# A nanobody against cobyrinic acid a,c-diamide synthase

The target is cobyrinic acid a,c-diamide synthase from Alphaproteobacteria.

Target sequence: MTAKTVAIAQQKGGAGKTTIAVQLGVAWALAGYRVAMLDVDPQGSMSAWHGLRKTAGTVPALFVGDIPGWKLSTEIDRLKNDYDVLLLDTPPHAETDARVAVRAASLILVPLQPSPVDLWATKPTLELAKREKGAALLLLNRAPARGKLLDHVRARISEEGLPLARTVLGNRSAFAASMMEGKGVVETHPKSAAATEIQELAEEIGAILTLTRRQAAE

Starting nanobody, numbered sequentially: QVQLQESGGGLVQAGGSLRLSCAASGSTSSITVMGWYRQAPGKEREFVAAISNDGETNYRDSVKGRFTISRDNAKNTVYLQMNSLKPEDTAVYYCAAFVDIGSRQALYWGQGTQVTVSS

Predicted starting complex, target first:
């Protein structure tokens, strides 16, 4: 059994790339999957989050590697037999490291806010995934509870035949609050709408990837 | 860069109320969430309340119904109205801001304000 690799990729900042990667990684770890998280983005936001987690002594400890893109294939090969899922926090589309990550991924998760400008901004990332023969999936993030703009963007995605995750993440303060603690929302706010959304996303992506977890030791 | 300044702490009797304020200055347009954390002596810093830039709120269970977070976007200020205070609410209260700049995320902390609830 070898790990499935999920790359979180975005062209436009502010779509919540690192937050989504962390939240999924924590959710899968708490569900009993062996998770490795790889910070490929030179900005180092995932590594900074990990530093907070280590300082707080939070269990379970999570593996986070600070990996430049040129080492990524080697690190995936090294890790793939020890983990069920690898999560890649990737740099922006235009950088060479983004292409390496997209080529390595079993799934490329592309977050966007529900606006026409943000949808348009995903097209370079979708084209990169297509060129690399990768499977891309759009994810609506920071969605308002209701609104014409959300409905419009969903309709547009459907008209264009673009793959869209069924789970939609709301604009939840709990996501940021958990990040400030070096945690995920499923740890800090387990009964919240934010935690439910992340758990639903983790289940949806897990089903797409046919994720399996190792049997409990015993 | 973001600077956070708390005010409104003090000494209050159990059952009383306080209102904390946190004014943000600097590069405030990229702040997506502001919130409050607290730390009692010998304990870990813990979440109290947070509010997103569109007003969505979230509370620690032990303060729900007693504390209310709100924000004034024009002033880049968040407030924590604390009612029905208990001695276990005694702590240094820290304002926090979560900033999303490009593909980068950063968090900022205030210096803290002491809240002491006497029995």
């Amino acid at each position: 059994m070898t790990a499935k690799t999920v790359a979180i990729a975005q062209q436009k900042g502010g779509a919540g790339k690192t937050t989504i990667a962390v939240q999924l990684g924590v959710a899968w770890a708490l569900a009993g999957y062996r998770v490795a998280m790889l910070d490929v983005d030179p900005q180092g936001s995932m590594s900074a989050w990990h530093g907070l987690r280590k300082t707080a002594g939070t269990v379970p400890a999570l593996f986070v590697g600070d990996i430049p893109g040129w080492k990524l294939s080697t690190e995936i090969d090294r890790l793939k037999n020890d983990y069920d899922v690898l999560l890649l926090d990737t740099p922006p589309h235009a950088e060479t490291d983004a292409r390496v990550a997209v080529r390595a991924a079993s799934l490329i998760l592309v977050p966007l806010q529900p606006s026409p400008v943000d949808l348009w901004a995903t097209k370079p990332t979708l084209e990169l995934a297509k060129r690399e023969k990768g499977a891309a999936l759009l994810l609506l993030n920071r969605a308002p509870a209701r609104g014409k703009l959300l409905d419009h963007v969903r309709a547009r995605i459907s008209e264009e035949g673009l793959p869209l995750a069924r789970t939609v993440l709301g604009n939840r303060s709990a996501f940021a609050a958990s990040m400030m603690e070096g945690k995920g929302v499923v740890e800090t706010h387990p009964k919240s709408a934010a935690a439910t959304e992340i758990q639903e996303l983790a289940e949806e992506i897990g089903a797409i990837l046919t994720l399996t977890r190792r049997q409990a030791a015993e | 860069q973001v600077q956070l300044q708390e005010s409104g702490g003090g000494l209050v009797q159990a059952g009383g109320s306080l209102r904390l304020s946190c004014a943000a200055s600097g590069s405030t347009s990229s702040i997506t969430v502001m919130g409050w954390y607290r730390q009692a002596p010998g304990k870990e810093r813990e979440f109290v309340a947070a509010i997103s830039n569109d007003g969505e709120t979230n509370y620690r269970d032990s303060v729900k119904g007693r504390f209310t977070i709100s924000r004034d976007n024009a002033k880049n200020t968040v407030y924590l109205q604390m009612n029905s205070l208990k001695p276990e609410d005694t702590a240094v209260y820290y304002c926090a801001a979560f900033v999303d700049i490009g593909s980068r995320q950063a968090l900022y902390w205030g210096q803290g304000t002491q809240v002491t609830v006497s029995s």

All structures and effects on binding described here are computed predictions, not measurements.

## CDR1 and CDR3 contacts

The first mutant combines V33->Y in CDR1 with F98->D in CDR3, and its predicted classification is affinity-reducing. In the starting design, V33 rests against target S173 and A176, and F98 against target A176, M179 and M180. The mutant cannot be placed reliably. Putting a carboxylate beside methionines is plausibly costly, as is enlarging the valine, but the two effects cannot be separated. The starting design remains the reference, the best design so far and the basis for the next mutant.

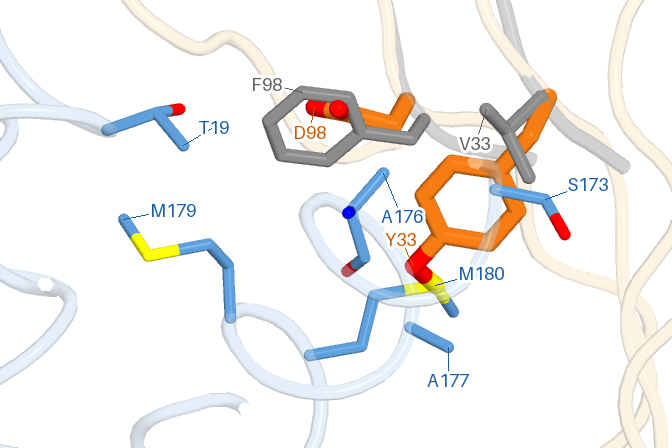
V33->Y and F98->D near target S173, A176, M179 and M180, with old side chains gray, new ones orange and target residues blue. Each close-up shows one of several predicted models, with close polar atoms joined by dashes; a bond that most other predictions lack is treated as absent in the text.

Following A106->Q in CDR3, the complex shows greatly improved predicted binding. The alanine has no lasting contact, whereas the longer, polar glutamine hydrogen-bonds to target Q43. The pose also shifts: binder V33 trades target S173 for M180, while framework Y37 meets target L52 and moves its hydrogen bond from the backbone of target A177 to that of M180. The gain may reflect both the new bond and this reseating. The mutant becomes the reference.

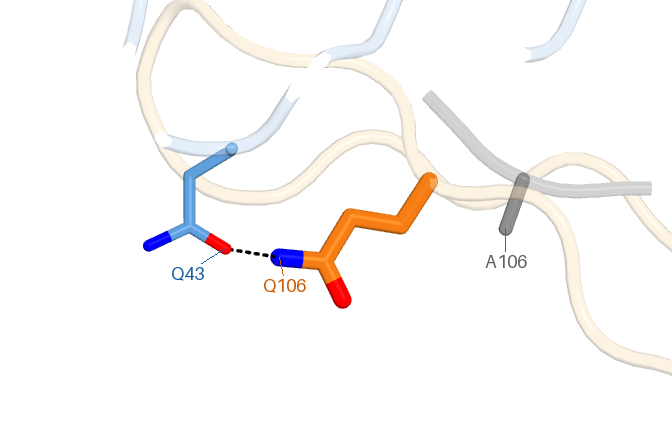
A106->Q beside target Q43.

## Around target T19 and S173

Two changes are made to the binder, E56->S in CDR2 and Q105->E in CDR3, and the predicted outcome for binding is an improvement. S56 hydrogen-bonds to target S173, giving up the glutamate's packing and its bond to target H189. E105 keeps the glutamine's bonds to target T19 and S45, adds one to the T18 backbone, and nestles against G16, T18 and T19. Backbone amides at the start of a helix commonly welcome a carboxylate, which may explain the gain, although neither change is tested alone. Both are carried forward.

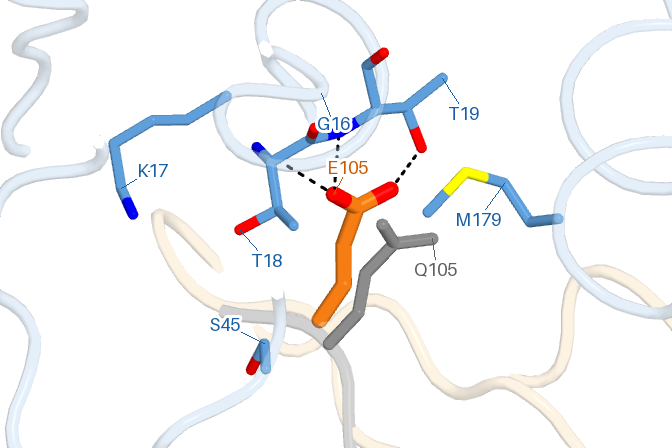
Q105->E among target G16, K17, T18, T19 and S45.

Modelled binding by the mutant with D54->S and S56->N falls far behind that of the reference. Both of these CDR2 residues hydrogen-bond to target S173 in the reference, and the mutant has no dependable pose. Shortening one side chain while lengthening the other may spoil their shared geometry.

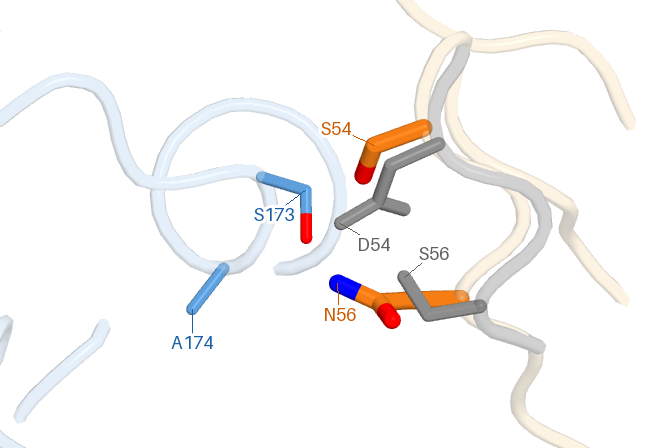
D54->S and S56->N, laid onto the reference pose, near target S173 and A174.

According to the prediction, V33->W sharply decreases binding to the target. The CDR1 valine fits against target A176 and M180, while the tryptophan mutant finds no convincing placement. A compact side chain appears to suit this helix face, where an indole probably lacks room.

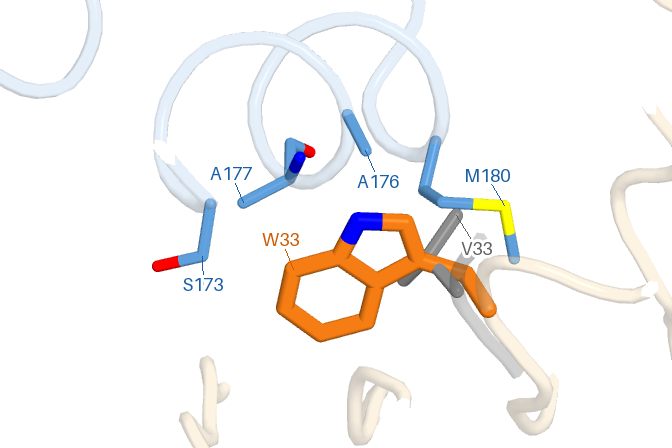
V33->W near target S173, A176, A177 and M180.

The mutant with S56->G and E105->S looks, in the model, like a much worse binder than the reference. Its pose is uncertain. Glycine removes the hydroxyl that bonds to target S173, and serine lacks the reach and charge that glutamate brings to target T18 and T19. Either loss could be responsible.

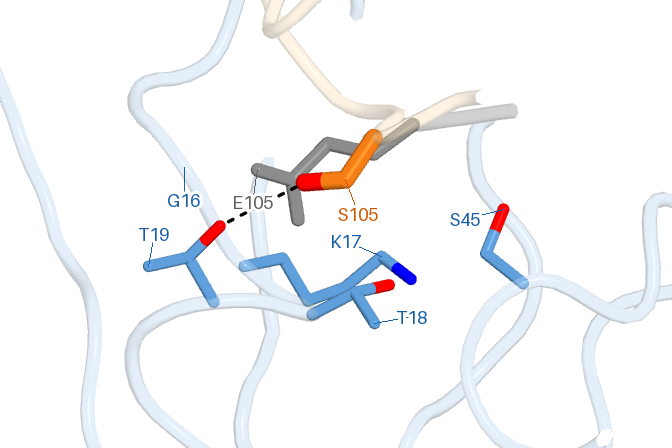
E105->S with target G16, K17, T18, T19 and S45.

## Along the target helix from S173 to E181

For the mutant A97->R in CDR3, the predicted classification is affinity-reducing. Alanine and arginine alike only graze target M180, so direct contacts do not explain the decline. Elsewhere, binder A50 leaves target M180, binder F98 exchanges target L52 for A176, and the backbone of binder R45 loses its bond to target T55. The arginine may act indirectly, by altering how the binder sits.

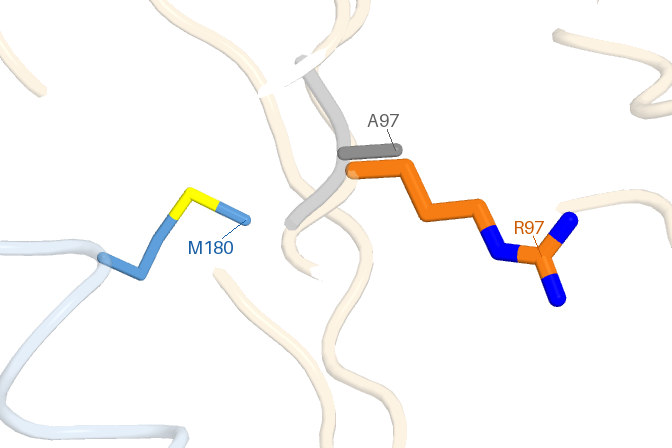
A97->R beside target M180.

Following D54->T in CDR2, the complex shows severely impaired predicted binding. The aspartate hydrogen-bonds to target S173, but no trustworthy pose emerges with threonine. Since threonine can also form hydrogen bonds, its branched shape may be part of the difficulty, though the cause remains unresolved.

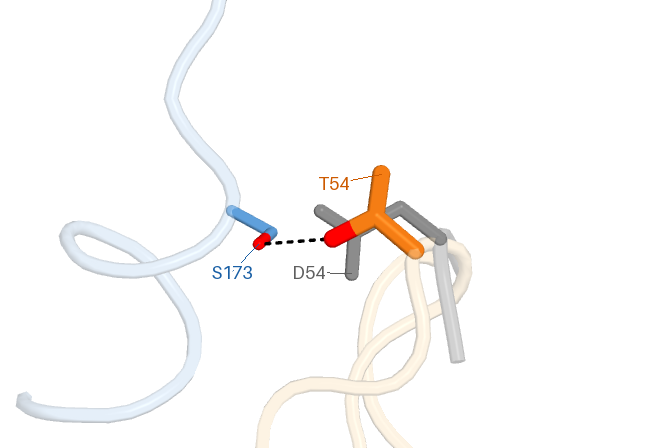
D54->T beside target S173.

The binder next receives D54->S and S103->K, and the expected outcome for binding is a steep decline. In the reference, D54 bonds to target S173 and the CDR3 residue S103 lies against target Q11. The mutant's placement is too uncertain to assign contacts. A long, positive lysine may fit poorly near target K12 and K17, but the change at binder position 54 could also contribute.

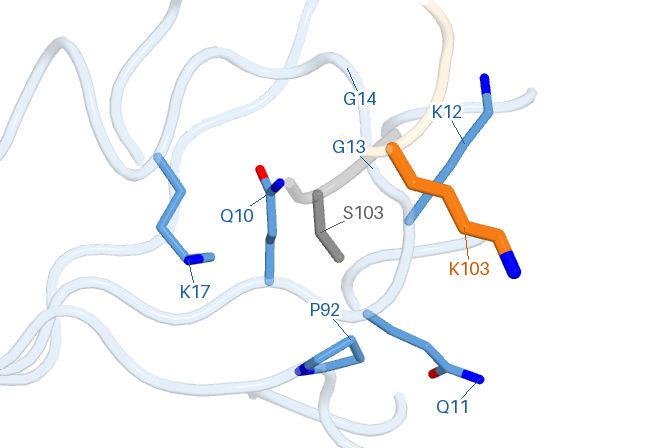
S103->K near target Q11, K12, G13, G14 and K17.

Computed binding by the N58->Q mutant resembles that of the reference. The CDR2 asparagine merely brushes target A177, E181 and H189. Glutamine reaches farther, touching A177 and hydrogen-bonding to its backbone and to E181. These bonds may only repay the cost of taking a flexible amide out of water. The change is not kept.

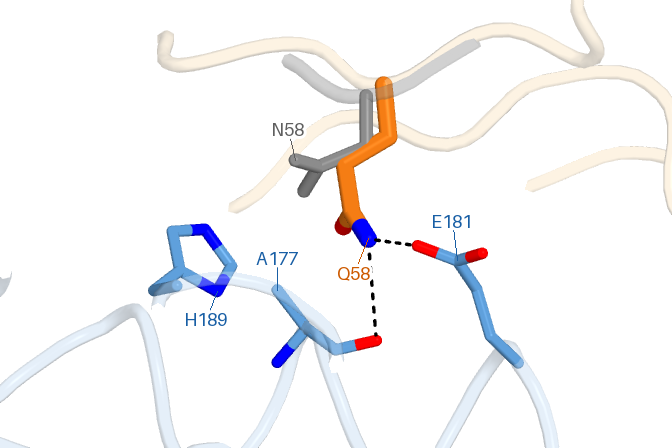
N58->Q with target A177, E181 and H189.

## CDR3 at the target's loops, with CDR1 and CDR2 alongside

According to the model, D100->W greatly decreases binding. The CDR3 aspartate lies against target G14 and forms a salt bridge with target R142. Tryptophan still touches R142 but cannot pair with its charge, and binder F98 loses its packing against target L52 and M180. Both the missing charge and the added bulk probably matter.

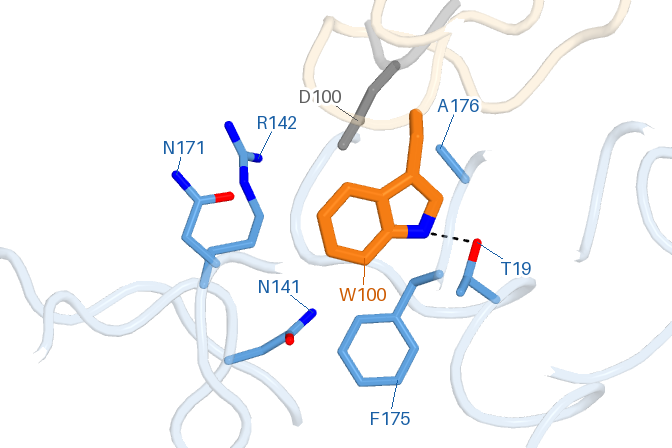
D100->W, with the old binder laid onto the new pose, near target T19, N141, R142 and F175.

The mutant with S52->E in CDR2 and G102->E in CDR3 looks like a far weaker predicted binder than the reference. E52 presses against target S173, which the serine hardly reaches, and binder D54 loses its bond to that residue. The backbone bond from G102 to target G14 gives way to a faint contact between E102 and target G13. Crowding around S173 is a plausible cause, but neither change is isolated.

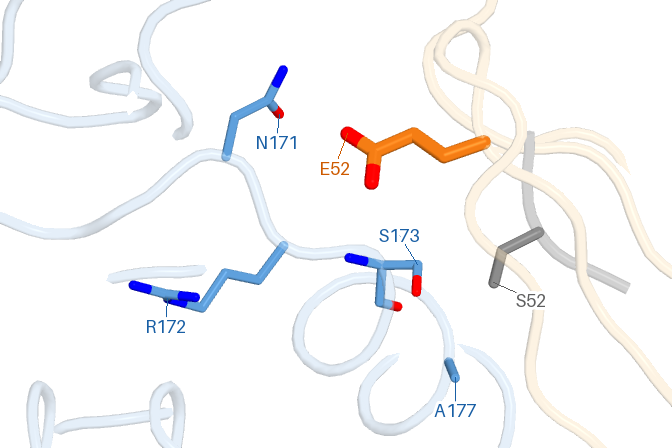
S52->E near target N171, R172, S173 and A177.

For the mutant pairing D54->S with E105->Q, the predicted classification is affinity-reducing. S54 retains the hydrogen bond to target S173, so that bond does not require aspartate. Q105 still bonds to target T19 and S45, but loses the glutamate's packing and its hold on the target backbone at T18 and T19. This supports a preference for a carboxylate at binder position 105, without excluding a cost from S54.

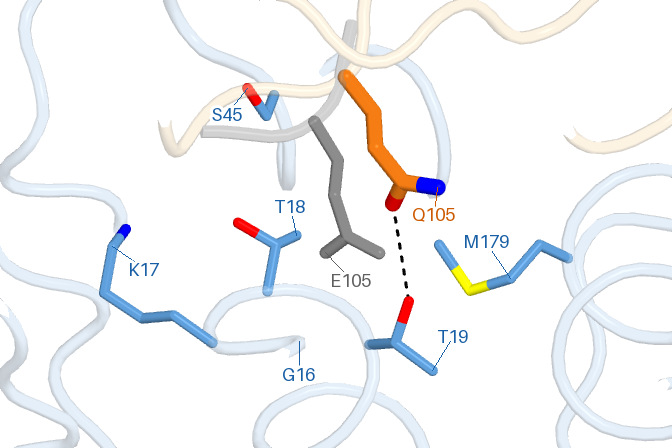
E105->Q among target G16, K17, T18, T19 and S45.

Following N58->Q and G102->N, the complex shows essentially unchanged predicted binding. Q58 again contacts target A177 and E181, while N102 gives up the glycine's backbone bond to target G14 and finds no stable partner. Because N58->Q is about neutral alone, that backbone bond appears dispensable, and its loss is unlikely to account for the decline with S52->E and G102->E. The reference stays as it is.

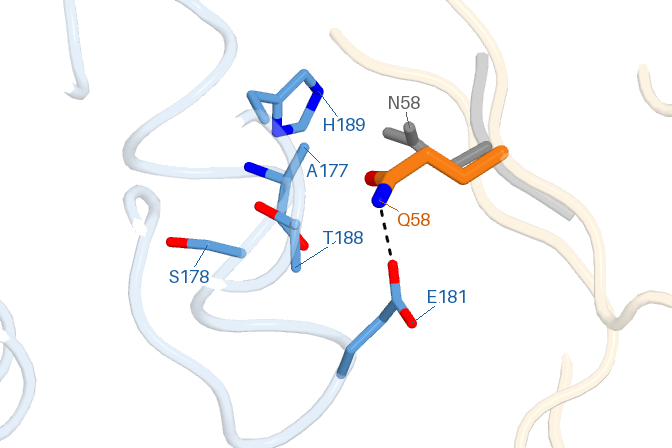
N58->Q near target A177, S178, E181, T188 and H189.

The changes V33->F and R104->T are made to the binder, and the computed outcome for binding is a large decline. R104 lies against target D41, Q43 and P92 and forms salt bridges with target D41 and E95, whereas threonine keeps only the Q43 contact. F33 spreads across target S173, A176, A177 and M180, and binder Y37 moves away from target L52. The lost salt bridges and the bulkier CDR1 residue may both contribute.

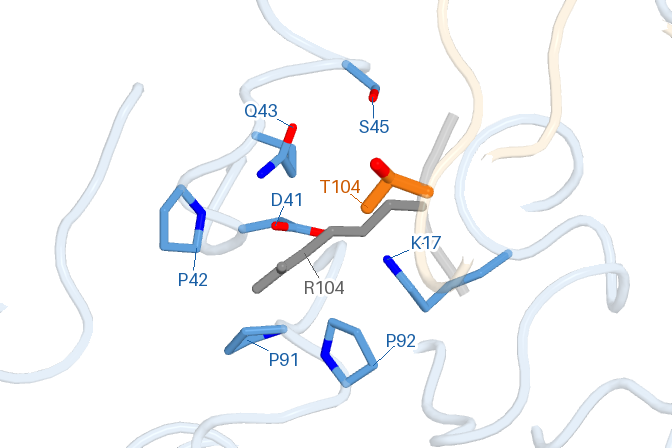
R104->T near target D41, P42, Q43 and P92.

## The interface as a whole

The best design carries E56->S, Q105->E and A106->Q, and its predicted binding is far better than that of the starting nanobody.

Final sequence: QVQLQESGGGLVQAGGSLRLSCAASGSTSSITVMGWYRQAPGKEREFVAAISNDGSTNYRDSVKGRFTISRDNAKNTVYLQMNSLKPEDTAVYYCAAFVDIGSREQLYWGQGTQVTVSS

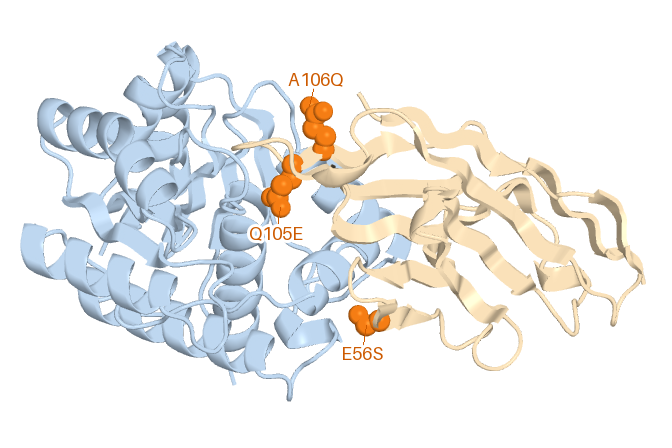
The final complex, with the target pale blue, the binder pale orange and the side chains changed by E56->S, Q105->E and A106->Q as orange spheres.

The predictions favor a CDR3 that matches the target's polar groups site by site. Glutamine at 106, the only change to help on its own, reaches target Q43. Glutamate at 105 meets the target backbone at T18 and T19, aspartate at 100 pairs with target R142, and arginine at 104 pairs with target D41 and E95. The evidence for 104 and 105 comes from combined changes and is less direct.

Along the target's helices, the predictions favor short polar side chains, binder D54 and S56, at target S173, and a compact valine at 33 against target A176 and M180. Binder F98 and the framework aromatics Y37, F47 and W109 cover the target surface around L52 and M180, although those framework positions are never varied.

The changes to avoid, on these predictions, are aromatic residues at binder position 33, threonine at 54, arginine at 97, and replacements that remove the charge at 100, 104 or 105. Glutamine at 58 adds hydrogen bonds and asparagine at 102 gives one up, yet predicted binding hardly moves, so a hydrogen bond alone is a poor guide to a residue's value.